# Changes to a minibinder against a TfoX/Sxy family protein

The target is an archaeal TfoX/Sxy family protein.

Target sequence: MVDSCILAYSKAAVSRGCLKYYDKEKMIDIQKAFEAEVLKWKGVSSRPMMGCLCYFYNRKFIGFLVTDGIVLMKLSEKDQTSLKEKFGGKPFEMAGQTGRLWVTPLKGPRDVRSVMPFVRKRYEDVSSNPAKT

Starting binder: SVFDGMDPEEREFAKELLKEVESDEFPDEVRLFVLELAAKRAAKAKTKEKRMKLIAKGVMNLLFRLFFKAIDDDNLDYDDPEALKKEALKQYQ

Folding the sequences together gives this model.
């Protein structure tokens, strides 16, 4: 388990552009649609971290893509309910850890539109609080 | 260094492990510190093979915990090595 996890995570996945939790070839159209919106936002950047494609406003996470889904954080209870009931959102678990993260399925580029208000809200929360950099 | 307590095979394994987790999210001294913590716990194992497995598991578990903490805590600066080492020690305990 540990040896194969490390091998799958790093060398082969990185060299093929396929991270443990993010298959770029499968997700290319979704990634393009997502980035067409979020990379226009001031201060937004992306980079791979721990097998996921992560998006930031400066040093603060705004969300990350995994195969067939997007992981969102810092959701209000209202938004958690909306994601669960309307978009199939559920708690996200990685490496046996759970937290206040939610994963929502993305089956195609059109689903990006449905989740964009949640991503935008997180972006506005972190970008309009300049005392918290 | 953390490598001083390892035999040559363990040392080579640990160096390859750090190379395999050389992503752009954690500073080198944080990865070395995490390796040190994992090696301390693994030292109780009686075989070299079991120690190496425990080291790999410990390193990956701590790095994932740091990742989740950085996501959850907007005030944890993942470019600040001292803050990350303090958090890693907290998670280790």
């Amino acid at each position: 388990m540990v040896d194969s996890c490390i091998l799958a995570y790093s060398k082969a996945a990185v060299s093929r552009g396929c991270l443990k939790y993010y298959d770029k070839e499968k997700m290319i159209d979704i990634q393009k649609a997502f980035e067409a919106e979020v990379l226009k936002w001031k201060g937004v950047s992306s980079r791979p971290m721990m097998g996921c494609l992560c998006y930031f406003y400066n040093r603060k996470f705004i969300g990350f893509l995994v195969t067939d889904g997007i992981v969102l954080m810092k959701l209000s209870e209202k938004d958690q309910t909306s994601l669960k009931e309307k978009f199939g959102g559920k708690p996200f678990e990685m490496a046996g850890q759970t937290g206040r993260l939610w994963v929502t399925p993305l089956k195609g580029p059109r689903d990006v539109r449905s989740v964009m208000p949640f991503v935008r809200k997180r972006y506005e929360d972190v970008s309009s609080n300049p005392a918290k950099t | 260094s953390v490598f001083d307590g390892m035999d040559p095979e363990e040392r080579e394994f640990a160096k390859e492990l750090l190379k395999e987790v050389e992503s752009d999210e954690f500073p080198d001294e944080v990865r070395l510190f995490v390796l040190e913590l994992a090696a301390k716990r693994a030292a109780k194992a009686k075989t070299k093979e079991k120690r190496m497995k425990l080291i790999a598991k410990g390193v990956m578990n701590l790095l994932f915990r740091l990742f989740f903490k950085a996501i959850d805590d907007d005030n944890l600066d993942y470019d600040d090595p001292e803050a990350l080492k303090k958090e890693a020690l907290k998670q280790y305990q």

Every structure and outcome here is predicted, and none comes from a measurement.

## The end of helix 3

Step 1 changes binder Asp72 to Tyr. The aspartate's backbone hydrogen-bonds to target Lys74. The variant ranks worse, so the starting binder remains the template, the best design so far, on which each step builds. Tyr72 keeps that bond and reaches target Arg100 and Leu101, but binder Lys57 and Phe68 lose target Val2 and Leu101, respectively. Those losses may outweigh the local gain.

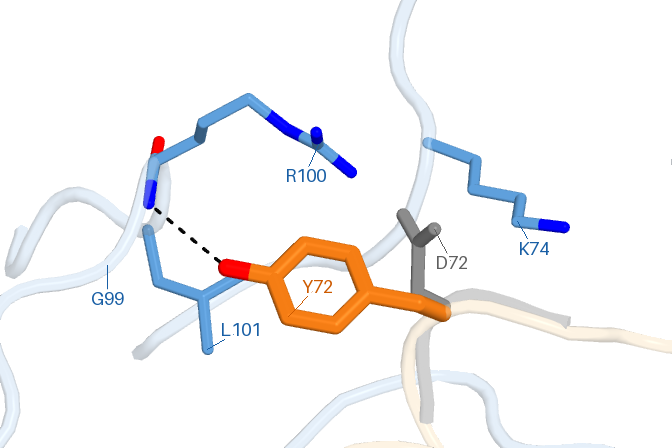
Asp72 to Tyr near target Lys74, Arg100 and Leu101, with the old side chain gray, the new one orange and target residues blue. Here and below, any dashes link polar atoms that lie close in one sampled model; only those that persist from model to model count as bonds in the text.

## Helix 1 and the loop after it

Step 2 changes binder Glu25, a loop residue resting against target Met50, to Gly. Predicted binding is greatly improved, and this becomes the template. The Gly25 backbone hydrogen-bonds to target Arg47, while binder Asp24 gains a backbone-to-backbone bond with Met50. Small, flexible glycine probably lets the main chains approach each other.

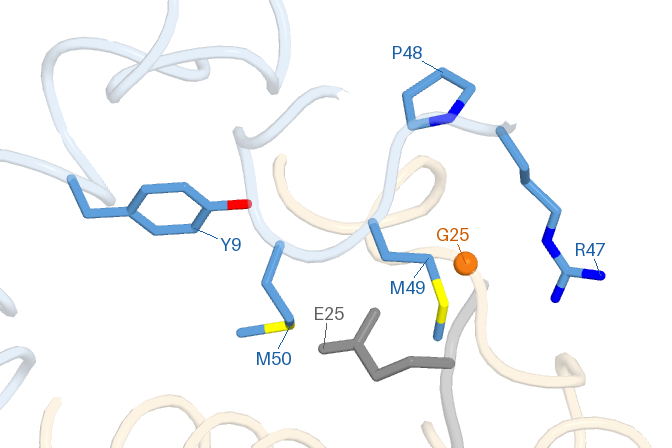
Glu25 to Gly beside target Arg47, Met49 and Met50.

Step 3 takes binder Asp24, with its backbone bond to target Met50, to Leu. The change is predicted to be harmless but is not kept. Leucine retains the bond and leans on target Tyr9 and Met50, apparently for no net benefit.

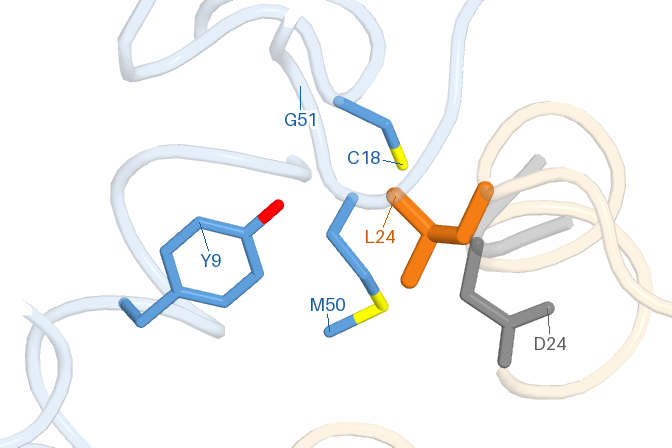
Asp24 to Leu with target Tyr9 and Met50.

Step 4 changes binder Gly25, whose backbone bonds to target Arg47, to Asp. The design ranks lower. Asp25 touches target Met49 and hydrogen-bonds to the Met50 backbone, but the bonds gained with glycine disappear. As with glutamate, the side chain probably obstructs the main-chain approach.

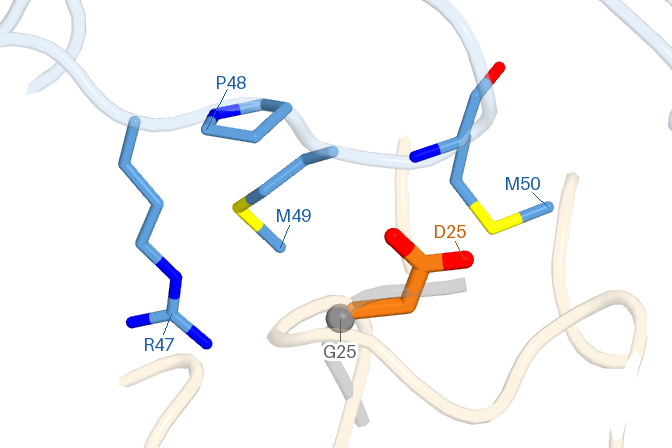
Gly25 to Asp beside target Arg47, Met49 and Met50.

Step 5 changes binder Asp24, still backbone-bonded to target Met50, to Ile. Predicted affinity decreases. The bond survives and isoleucine contacts target Leu19 and Met50, but the binder repositions. Since leucine is tolerated, isoleucine's shape is a likelier cause than its hydrophobicity.

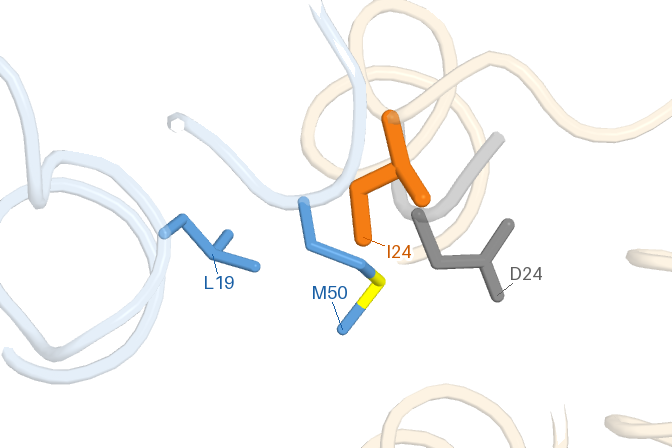
Asp24 to Ile with target Leu19 and Met50.

## The loop after helix 3

Step 6 changes binder Tyr78 to Pro. The tyrosine lies against target Arg47, Met49, Phe56, Arg59 and Phe61. This variant ranks higher and becomes the template. The binder settles differently, with proline touching only Met49 and Arg59. Proline restricts the backbone, so a favorable loop shape may explain the gain.

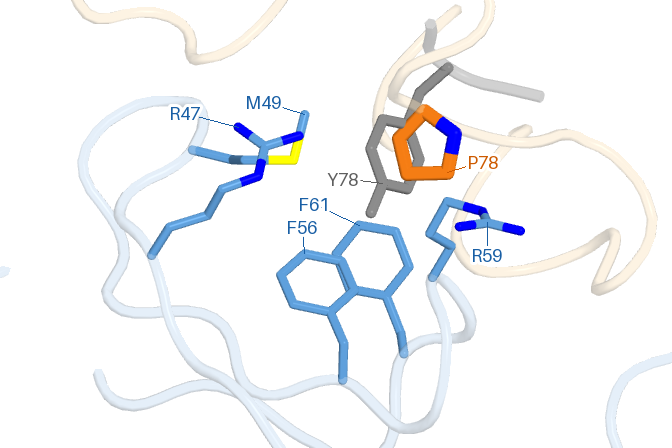
Tyr78 to Pro among target Met49, Phe56, Arg59 and Phe61.

Step 7 takes binder Pro78, next to target Met49 and Arg59, to Trp. This is predicted to be very harmful. Tryptophan contacts target Arg47, Phe56 and Arg59 and hydrogen-bonds to the Arg59 backbone, while the binder moves. Its bulk, together with the lost backbone restraint, probably disturbs the fit.

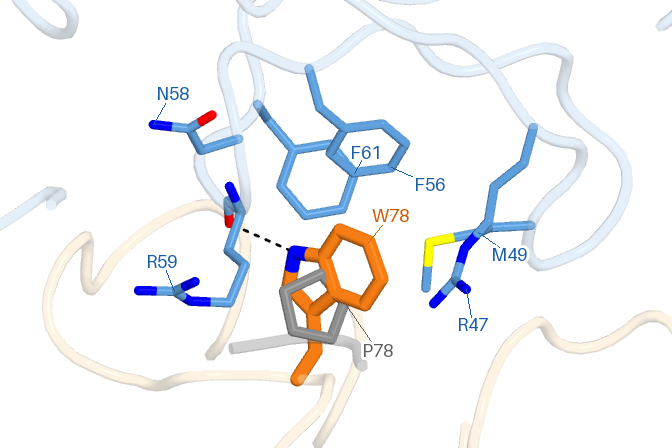
Pro78 to Trp with target Arg47, Phe56 and Arg59.

## Helices 1 and 3 and the adjoining loop

Step 8 changes binder Glu20, which only grazes target Arg16 from helix 1, to Lys. Predicted binding is essentially unchanged, and the template keeps Glu20. Lysine merely brushes target Val14 and Cys18, suggesting that this position is too peripheral for charge to matter much.

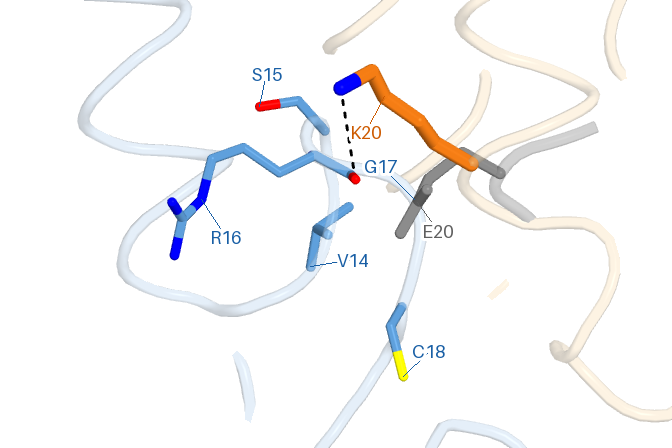
Glu20 to Lys near target Val14, Arg16 and Cys18.

Step 9 changes binder Ile71 to Tyr. This helix 3 isoleucine nestles against target Phe61, Phe64, Met73 and Leu101. The result ranks far worse. In a rearranged complex, tyrosine contacts target Met49 and Phe56 and hydrogen-bonds to Arg47 and, through the backbones, to Phe61. Binder Asp24 and Gly25 lose their backbone bonds. The hydrophobic patch probably cannot accommodate a longer side chain with a polar tip.

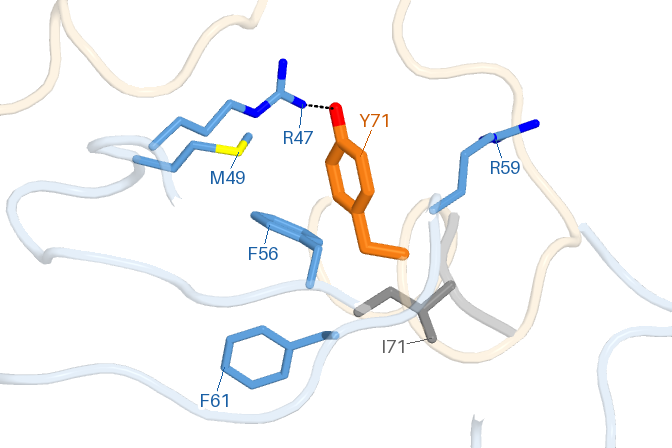
Ile71 to Tyr near target Arg47, Phe56 and Phe61, with the old binder overlaid on the new pose.

Step 10 changes binder Asp74 to Tyr. This loop aspartate touches target Lys60 and forms salt bridges with target Lys74 and Arg122. Predicted affinity decreases sharply. The binder shifts, and Tyr74 bonds through its backbone to Lys60 while lying against target Lys74, Lys132 and Thr133. These contacts seem a poor substitute for charge pairing.

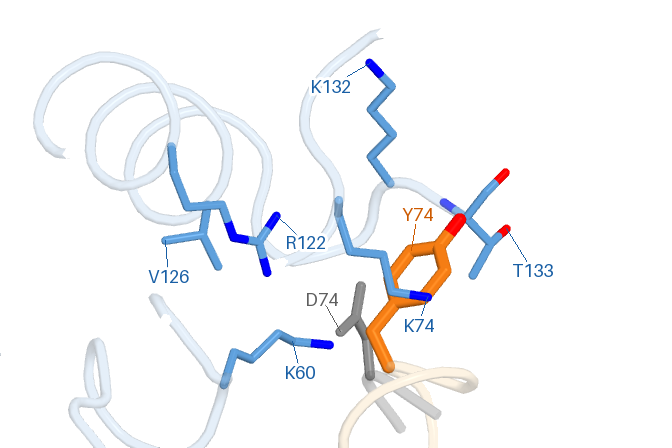
Asp74 to Tyr among target Lys60, Lys74, Arg122 and Lys132.

Step 11 changes binder Pro78, in contact with target Met49 and Arg59, to Leu. Predicted binding is reduced. Leucine meets target Met49, Phe56 and Phe61, but the binder moves and its Asp77 no longer rests against Arg59. Proline thus outranks tyrosine, tryptophan and leucine, which suggests that loop geometry matters more than bulk.

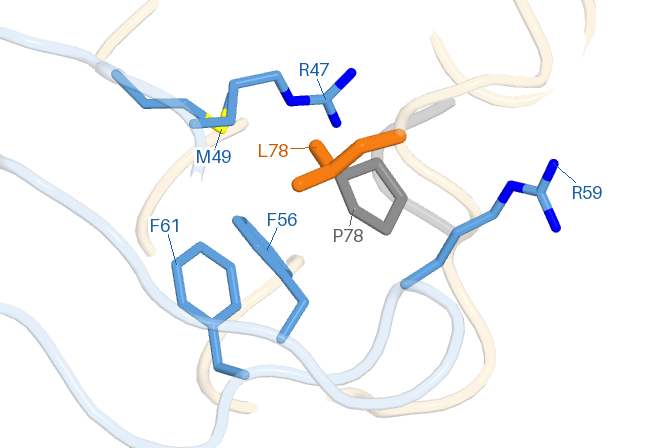
Pro78 to Leu with target Met49, Phe56 and Phe61.

Step 12 changes binder Asp24, whose contact is the backbone bond to target Met50, to Thr. The change is predicted to be helpful and enters the template. Threonine keeps the bond and also rests against Met50, while binder Pro78 gains target Phe61. Leucine and isoleucine touch Met50 too, so the advantage may lie in threonine's smaller, partly polar side chain.

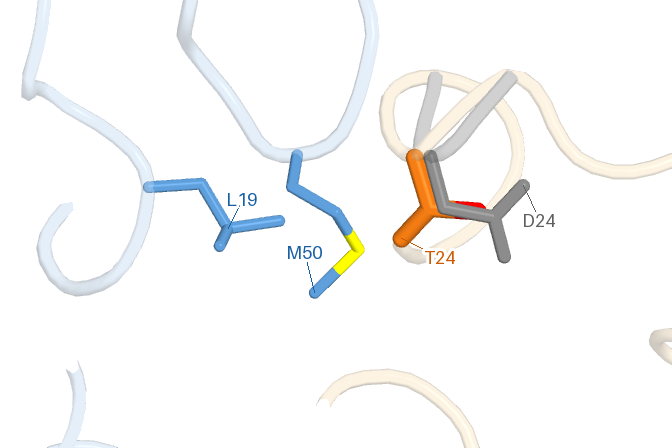
Asp24 to Thr beside target Leu19 and Met50.

Step 13 changes binder Phe64, which contacts target Leu19, Met50, Met94 and Ala95 from helix 3, to Ile. It ranks about level with the template and is not carried forward. Isoleucine touches target Met94 and Gln97. Binder Asn61 gains a hydrogen bond to Gln97, and binder Phe68 reaches target Phe92 and Thr98, perhaps compensating for the missing ring.

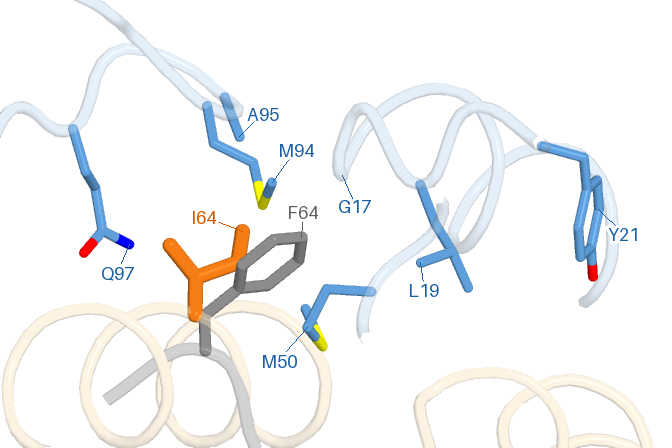
Binder Phe64 to Ile with target Leu19, Met50, Met94 and Gln97.

Step 14 repeats binder Asp74 to Tyr on the Thr24 template, where the aspartate still touches target Lys60 and pairs with target Lys74 and Arg122. The variant ranks lower. Here tyrosine finds no lasting partner, and binder Pro78 loses target Arg59. The missing salt bridges are again the likely cause.

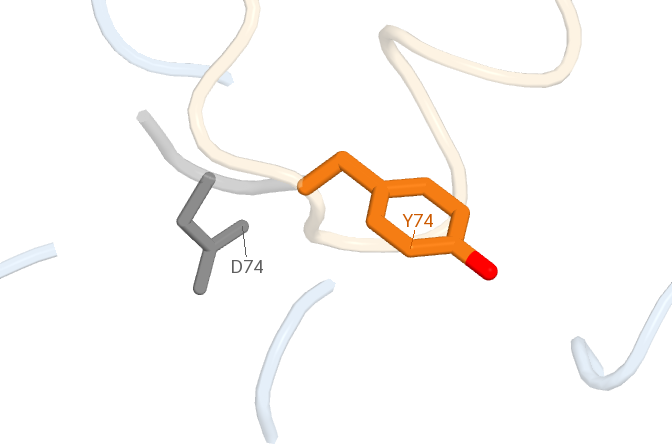
Asp74 to Tyr, with the old binder overlaid on the new pose and no target residue near enough to draw.

Step 15 changes the same salt-bridging binder Asp74 to Ala. Predicted affinity decreases. Alanine only skims target Lys60, Lys74 and Lys132, while binder Ile71 loses target Phe64 and binder Pro78 loses target Phe61. With both small and large neutral residues falling short, charge appears to be what counts.

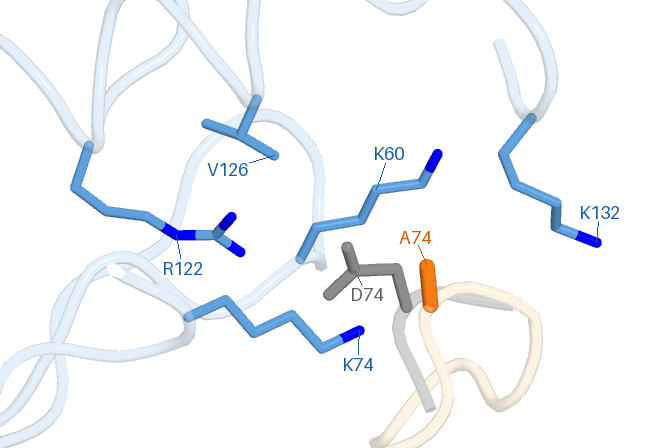
Asp74 to Ala near target Lys60, Lys74 and Arg122.

Step 16 changes binder Leu17, a helix 1 residue without a persistent target contact, to Phe. Predicted binding is about the same, and Leu17 stays. Phenylalanine does not engage the target either, which probably explains the indifference.

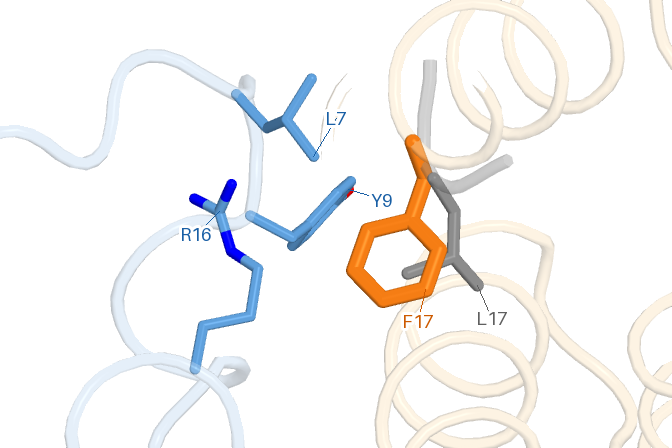
Leu17 to Phe with target Leu7, Tyr9 and Arg16.

Step 17 changes binder Phe67 to Ala. Its ring extends from helix 3 to target Met50, Cys54, Phe61, Phe64 and Met94. Predicted binding is greatly reduced. Alanine reaches only Met50, and the binder repositions: its Thr24 and Phe26 no longer lie against Met50, and its Met60 leaves target Leu19. The ring probably anchors the surrounding interface.

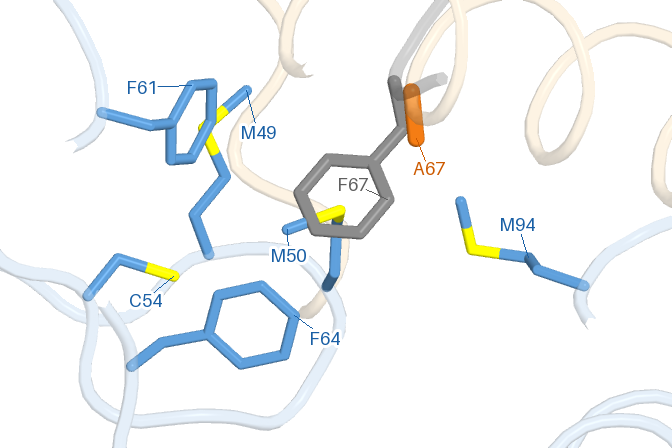
Phe67 to Ala among target Met50, Cys54, Phe61, Phe64 and Met94.

## The whole interface

The best design overall is the template from step 12, combining Asp24 to Thr, Glu25 to Gly and Tyr78 to Pro. It ranks far better than the start, and its interface is predicted with confidence.

Final binder: SVFDGMDPEEREFAKELLKEVESTGFPDEVRLFVLELAAKRAAKAKTKEKRMKLIAKGVMNLLFRLFFKAIDDDNLDPDDPEALKKEALKQYQ

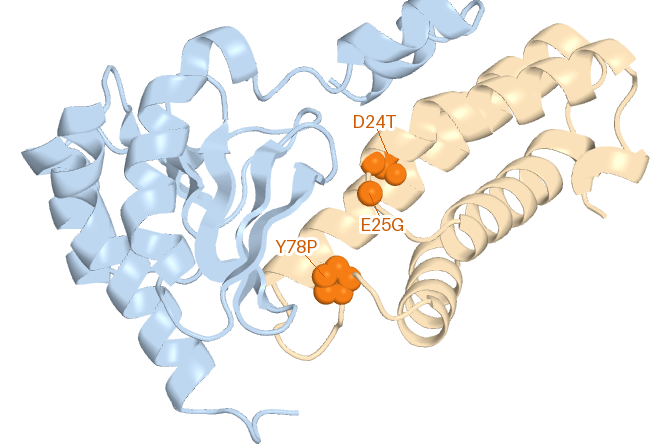
The final complex, with the target pale blue, the binder pale orange and side chains that differ from the start as orange spheres.

The predictions favor a hydrophobic face on binder helix 3, with a large ring at Phe67 and a compact aliphatic residue at Ile71, both against target Phe61 and Phe64. They also favor a negative charge at binder position 74, facing target Lys74 and Arg122. Around these anchors, backbone fit seems decisive: binder Gly25 allows main-chain bonding near target Arg47 and Met50, Thr24 offers a small, partly polar side chain, and Pro78 probably shapes its loop. Binder positions 17, 20 and 64 tolerate the changes tried.

In the binder, the predictions argue against removing the ring at 67, tyrosine at 71 or 72, neutralizing 74, acidic residues at 25, isoleucine at 24 and bulky replacements at 78. Several of these make new local contacts yet rank lower, so weigh each added contact against what moves or is lost elsewhere.